Changing an antibody Fv against a Corynebacterium transcriptional regulator

The target is a transcriptional regulator from Corynebacterium: MKPKIIDAESGRELWTAIECAEFSGTARGTFTSYAGRGRAPKPVAKLHGLTLWDSQTIEEWVDDRAAGNKGLINSEETVAVAN

The starting Fv, numbered sequentially along each chain, is: VH: EVQLVESGGGLVQPGGSLRLSCAASGFTFSYRYMNWVRQAPGKGLEWVGEIRRSSKGITTHYAESVKGRFTISRDDSKNSLYLQMNSLKTEDTAVYYCARLQIRLFPEPGDKLEGDPWGQGTTVTVSS VL: DIVMTQTPLSLSVTPGQPASISCKSSQSIVNNYGNSVLNWVLQKPGQSPQRLIYEVSNRDSGVPDRFSGSGSGTDFTLKISRVEAEDVGVYYCMQMFQLYTFGQGTKLEIK

Predicted starting complex, target first:
Amino acid sequence: MKPKIIDAESGRELWTAIECAEFSGTARGTFTSYAGRGRAPKPVAKLHGLTLWDSQTIEEWVDDRAAGNKGLINSEETVAVAN
Amino acid sequence: EVQLVESGGGLVQPGGSLRLSCAASGFTFSYRYMNWVRQAPGKGLEWVGEIRRSSKGITTHYAESVKGRFTISRDDSKNSLYLQMNSLKTEDTAVYYCARLQIRLFPEPGDKLEGDPWGQGTTVTVSS
Amino acid sequence: DIVMTQTPLSLSVTPGQPASISCKSSQSIVNNYGNSVLNWVLQKPGQSPQRLIYEVSNRDSGVPDRFSGSGSGTDFTLKISRVEAEDVGVYYCMQMFQLYTFGQGTKLEIK
């Protein structure tokens, strides 16, 4: 079983540090280190002590990081290239 | 245990179509970039394309040699990756691998990048 | 497309001796963070490819210390300090900077 947490207003999935680390391809400790140093997006909520991030904000953060790891191709396709 | 299992290869005539599948398990498939890579008989590896989840939705990129003829798709509810191949040519004859290829995005001291799992491959033969 | 050129394309080595494989890219593969996005991939006979080294010099888990990578920008080298029988296969360099491309491969054999 893998439960999901949804923001009722936006309909977007909310992620714990576990999901954020999985999506960003990092160890959980790496993500929490980035968050604790202010290098990850700010959390948007807590639920019973669990810190939660907006999944789209994390997606944007990962996209920006991926763009810095890849050369730019002069086209819209390049803006969408992740890897 | 991470597993990738390709299927759907076979013999097809030039101009024909074929759809490959890749069943994934052991990781959160919907979060990951997925790739197709092929290898013609006796030749080297050639990247075919990638598909990923992004803030803009599902995005794809293709090698120039297949652009316009091949389409990568995914069904995250089935943990499945697909390659639709149309207008096949004899030079498309190859073993096709699905792979979870990764670039390190967020390094930390002591971190190692995860492995890049590959499937066993499925053979496509395009011949009269 | 970024062309990756390997030399030599074939290498026959006496066990215990070193081997060196060169990979040259047609343009820089350095990302915005100053890292060259260059991997080394091994395909052993009858097997699927497997990554050995990522970002020039980082060995994957389980890869022996006798494998080392070096270089920057456009010129890269994979070295095996003491070749063993299990090292036979085809070695590819691969750039993941811009629309991924592989070198032609270098077949390593034991004499």

Every structure and every effect on binding described here comes from computation, not experiment.

VL M96, in CDR-L3, only grazes target K70. Does binding rise after VL M96→W?

Prediction: No, it falls. Tryptophan merely brushes target N69, the pose shifts, and hydrogen bonds to the target backbone at G25 and R65 disappear. The bulky ring probably cannot fit without displacing the Fv.

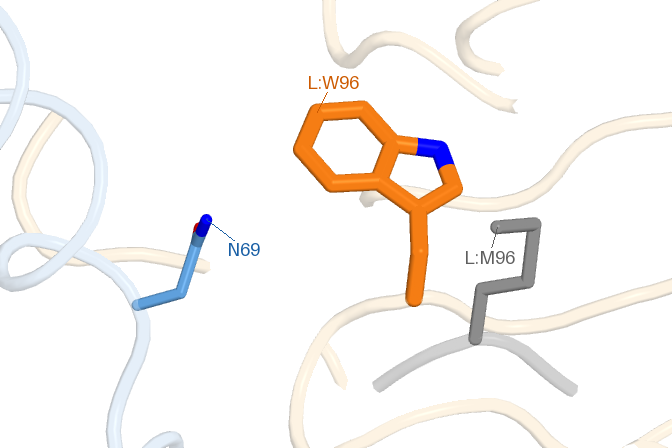
VL M96→W is shown near target N69, with the old side chain gray, the new one orange and target residues blue. Here and below, any dashes link polar atoms that lie close in one sampled model; some don't hold up in repeat predictions, and the text doesn't count them.

VH Y31, in CDR-H1, lies against target W15, E19, E22 and F23 and hydrogen-bonds to W15. How does VH Y31→I affect complex formation?

Prediction: Complex formation is disfavoured. Isoleucine reaches the same residues but loses the hydrogen bond, and CDR-H3 loses its bonds to target G25 and Y34. Despite new contacts elsewhere, this patch seems to prefer tyrosine's ring and hydroxyl.

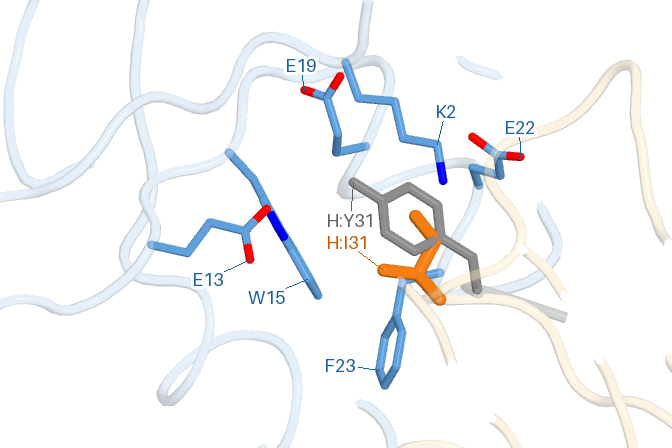
VH Y31→I is shown with target W15, E19, E22 and F23.

VH K56, in CDR-H2, has only glancing contact with target D63 and V79. What is your call on VH K56→I: keep, cut, or indifferent?

Prediction: Cut; binding worsens greatly. Isoleucine skims target E59 and D63, the pose moves, and VH R53 loses its salt bridge to target E59. Lysine's charge may help position the loop over this acidic helix even without close contact.

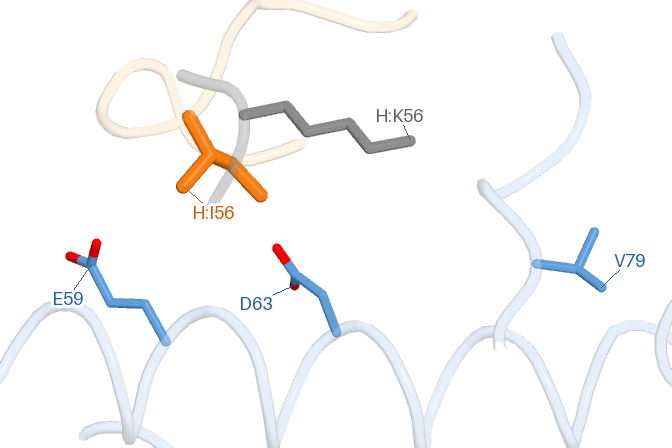
VH K56→I is shown with target E59, D63 and V79.

VH Y33, in CDR-H1, just reaches target A66. What happens to affinity with VH Y33→F?

Prediction: Affinity holds about steady, and the change is not kept. Phenylalanine brushes target K70, while on the other chain VL Y33 loses its hydrogen bond to target R65. The hydroxyl removed from VH apparently contributes little.

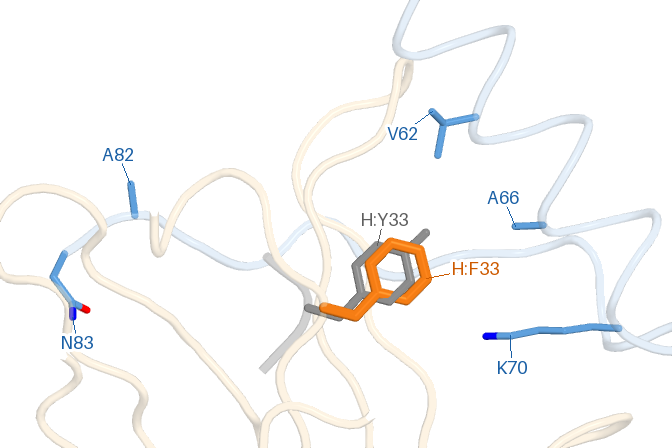
VH Y33→F is shown with target V62, A66, K70, A82 and N83.

VH R53, in CDR-H2, rests on target W15 and F23 and forms a salt bridge with E59. Is binding gained or reduced with VH R53→W?

Prediction: Sharply reduced. The variant yields no reliable pose, so its contacts cannot be described. Arginine offers both a long stem for packing and a charged tip, and tryptophan plausibly fails because it cannot fill both roles.

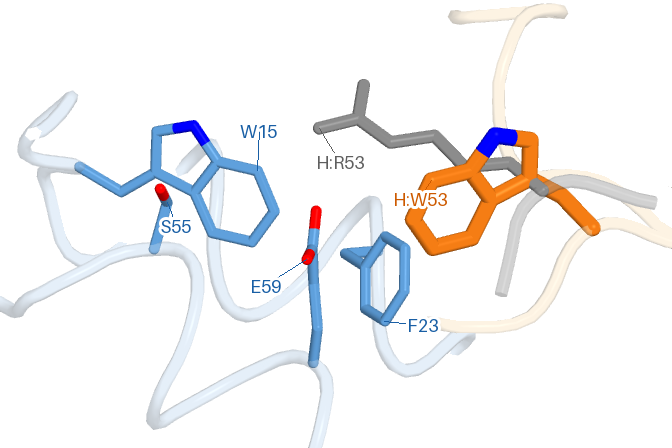
VH R53→W is shown with target W15, F23, S55 and E59.

VH S55, in CDR-H2, sits against target E59 and E60 and hydrogen-bonds to D63 through both backbone and side chain. Does binding rise after VH S55→R?

Prediction: No, it drops. Arginine keeps the backbone bond and pairs with target D64, but serine's other contacts vanish, and VH R53 leaves target W15. The added salt bridge seems not to repay the loss of a close fit.

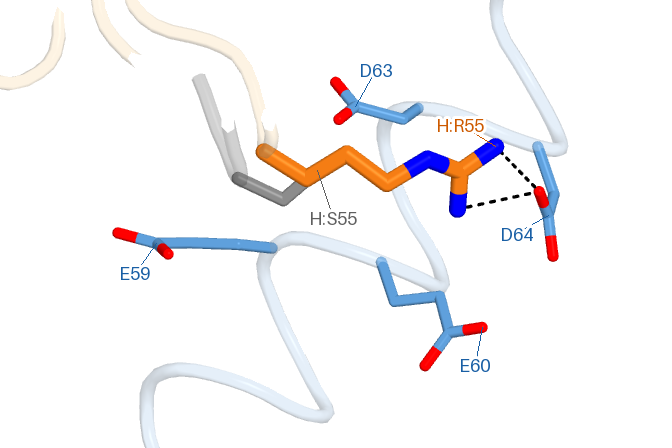
VH S55→R is shown with target E59, E60, D63 and D64.

VH T59, in CDR-H2, scarcely meets target A80. What does VH T59→M do to complex formation?

Prediction: It is essentially unaffected, so threonine stays. Methionine settles against target E77, a loop contact that is perhaps too peripheral to matter.

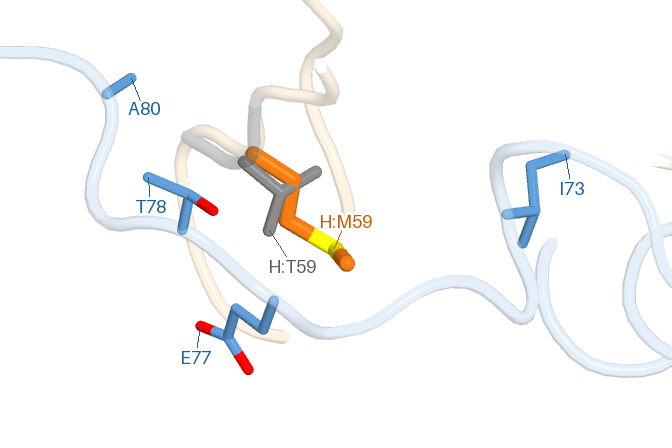
VH T59→M is shown with target I73, E77, T78 and A80.

VH L105, in CDR-H3, nestles against target R65, A66 and N69, with a backbone hydrogen bond to R65. Would you keep VH L105→S, cut it, or be indifferent?

Prediction: Cut; binding is far weaker. Serine retains the backbone bond but none of the packing, and neighbouring VH F106 loses contact with target V62. Leucine's nonpolar bulk probably seats the loop on this helix.

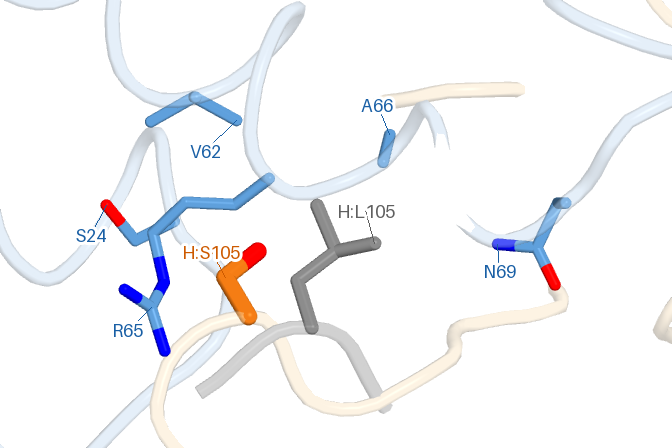
VH L105→S is shown with target S24, V62, R65, A66 and N69.

VL Y100, in CDR-L3, lies along target K70 and hydrogen-bonds to it. Where does affinity go with VL Y100→R?

Prediction: Affinity falls. Arginine finds no lasting contact, and VL F97 loses its backbone bond to target G71. A positive side chain is likely a poor partner for the target's lysine.

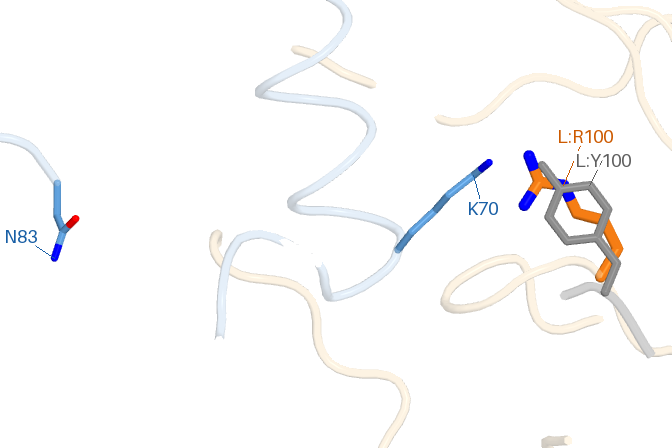
VL Y100→R is shown with target K70 and N83.

Return to VH Y33 in CDR-H1 and its faint contact with target A66. Is binding gained or reduced with VH Y33→N?

Prediction: Gained, making this the best design so far. Asparagine has no stable target contact. VH R53 leaves target W15, and VH R52 gives up its salt bridge with target D63 and lies near the like charge of target K70. These contacts do not explain the gain, though the neutral result with phenylalanine suggests that replacing the ring matters more than removing the hydroxyl.

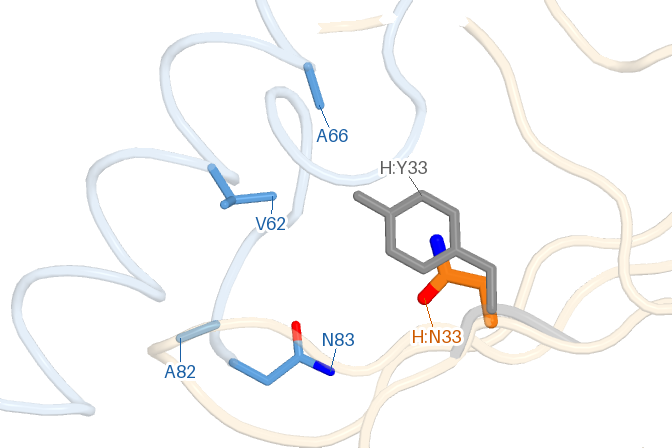
VH Y33→N is shown with target V62, A66, A82 and N83.

In the design now carrying VH N33, VH F106 of CDR-H3 sits among target S24, T26, Y34, W61, V62 and R65. How does complex formation respond to VH F106→R?

Prediction: It is strongly disfavoured. Arginine makes only a backbone hydrogen bond to target Y34. The pose shifts, and VH L105 moves onto target S24, Y34 and W61, suggesting that this partly aromatic pocket prefers a nonpolar occupant to a charge.

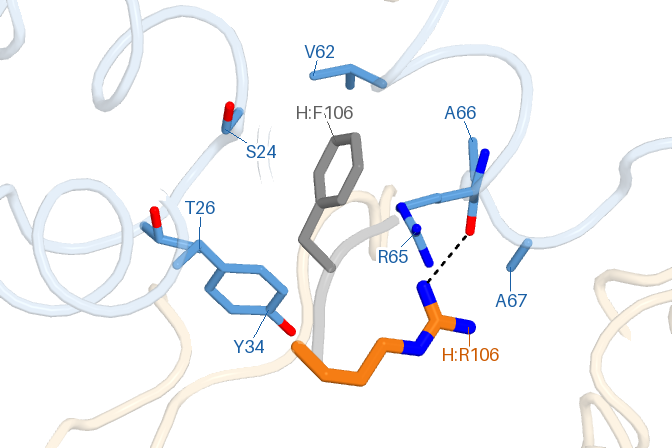
VH F106→R is shown with target S24, T26, Y34, V62 and R65.

In the best design so far, VH K56 of CDR-H2 still only grazes target D63. Your call on VH K56→N: keep, cut, or indifferent?

Prediction: Cut; binding worsens greatly. Asparagine also grazes target D63, but the pose moves and VH S55 loses a backbone bond to target Q56. With polar and nonpolar replacements both faring badly, lysine's charge or reach is probably what counts.

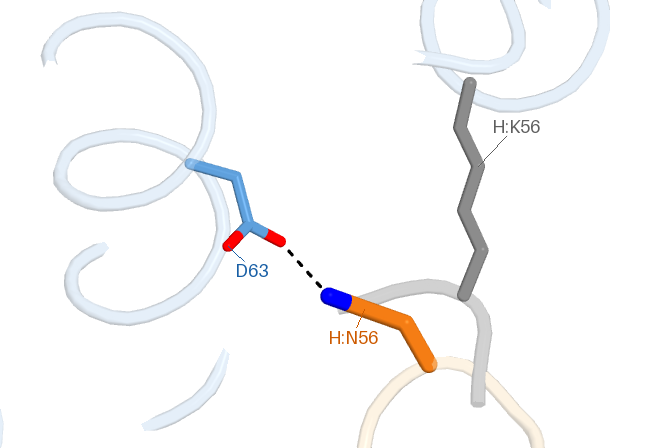
VH K56→N is shown with target D63.

VH R52, in CDR-H2, now holds its positive charge close to target K70. What happens to affinity when VH R52→L is introduced?

Prediction: Affinity rises, and the change joins VH Y33→N in the best design so far. Leucine itself hardly reaches target A80. The pose shifts, however: VH R53 and K56 gain salt bridges to target D63, and VH R32 bonds to the backbone of target F23, while VH S55 loses contacts with target Q56, E59 and E60. Relieving the repulsion plausibly lets the Fv settle more favourably.

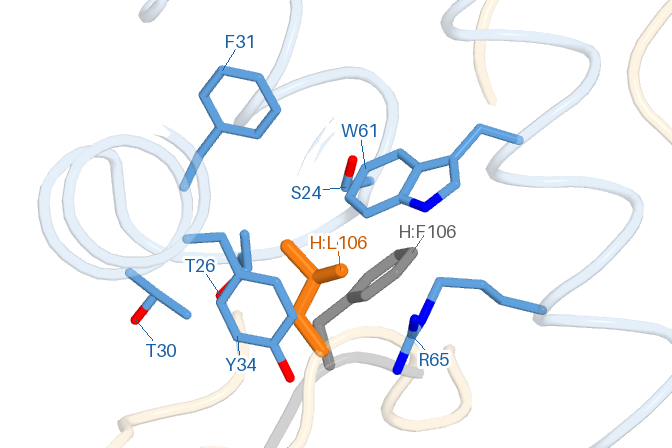
VH F106→L is shown with target S24, T26, T30, F31, Y34, W61 and R65.

One variant belongs just before VH R52→L, and is compared with the design carrying only VH Y33→N. There, VH F106 fills the pocket of target S24, T26, Y34, W61, V62 and R65. Is binding gained or reduced with VH F106→L?

Prediction: Reduced, so phenylalanine is the residue carried into VH R52→L. Leucine keeps most of the pocket contacts and adds target T30 and F31, but VL Y33 loses its hold on target R65. Nonpolar bulk seems to replace the aromatic ring only in part.

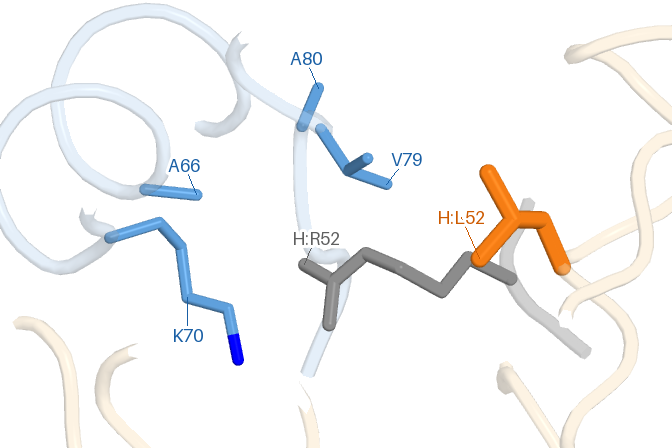
VH R52→L is shown with target A66, K70, V79 and A80.

With VH N33 and L52 both in place, VH F27 of CDR-H1 lightly touches target E22. Does binding rise after VH F27→R?

Prediction: No, it falls. Arginine makes a backbone hydrogen bond to target K2 but no salt bridge, and VH T28 trades its hydrogen bonds to target E22 for simple packing. Phenylalanine may support the loop shape that those bonds need.

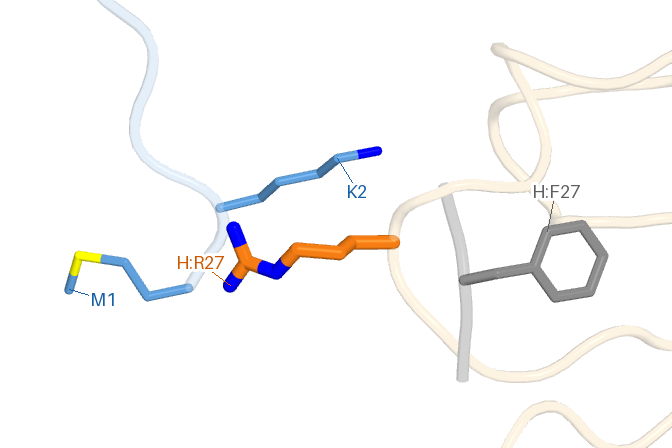
VH F27→R is shown with target M1 and K2, with the old binder laid onto the new pose.

VH F106, in CDR-H3, now rests against target S24, T26, Y34, W61 and R65. What do you expect VH F106→A to do to complex formation?

Prediction: It is strongly disfavoured. Alanine reaches only target Y34, while VH L105 loses its backbone bond to target R65 and VH R53 its salt bridge to target E59. A methyl group is presumably too small to anchor the loop in this pocket.

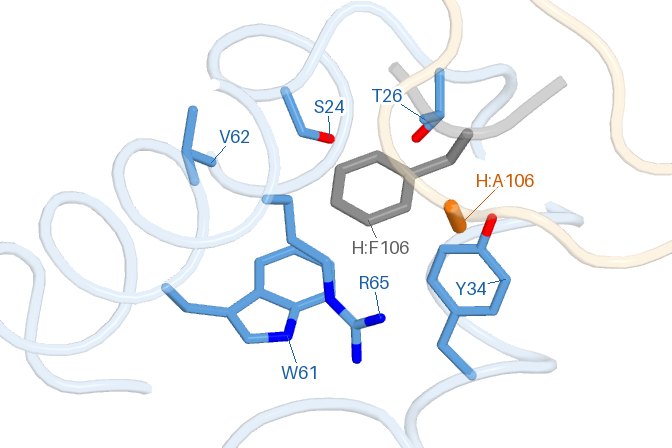
VH F106→A is shown with target S24, T26, Y34, W61, V62 and R65.

The best design overall carries VH Y33→N and VH R52→L, has a confidently modelled interface, and is predicted to bind far better than the start: VH: EVQLVESGGGLVQPGGSLRLSCAASGFTFSYRNMNWVRQAPGKGLEWVGEILRSSKGITTHYAESVKGRFTISRDDSKNSLYLQMNSLKTEDTAVYYCARLQIRLFPEPGDKLEGDPWGQGTTVTVSS VL: DIVMTQTPLSLSVTPGQPASISCKSSQSIVNNYGNSVLNWVLQKPGQSPQRLIYEVSNRDSGVPDRFSGSGSGTDFTLKISRVEAEDVGVYYCMQMFQLYTFGQGTKLEIK

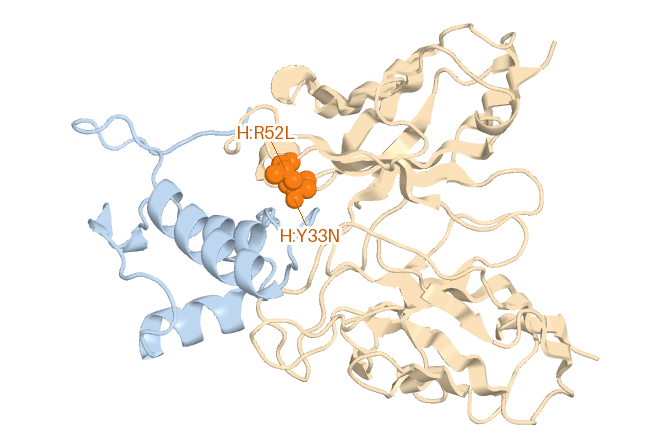
The whole final complex is shown with the target pale blue, the binder pale orange, and VH N33 and L52 as orange spheres.

What, then, does this target want? The predictions favour a nonpolar anchor in CDR-H3, with aromatic VH F106 against target Y34 and W61, and VH L105 against target R65 and A66. They favour positive VH R53 and K56 facing the acidic patch at target E59 and D63, with a small serine at VH 55. They also favour keeping the aromatic residues VH F27, VH Y31 and VL Y100, and the flexible VL M96.

The predicted gains come from smaller, uncharged side chains: asparagine at VH 33, which ends up against target A82, and, with that in place, leucine at VH 52. The predictions argue against putting positive charge near target K70, shrinking or charging the CDR-H3 anchor, placing tryptophan at VH 53 or VL 96, and assuming that a residue with little direct contact is free to change.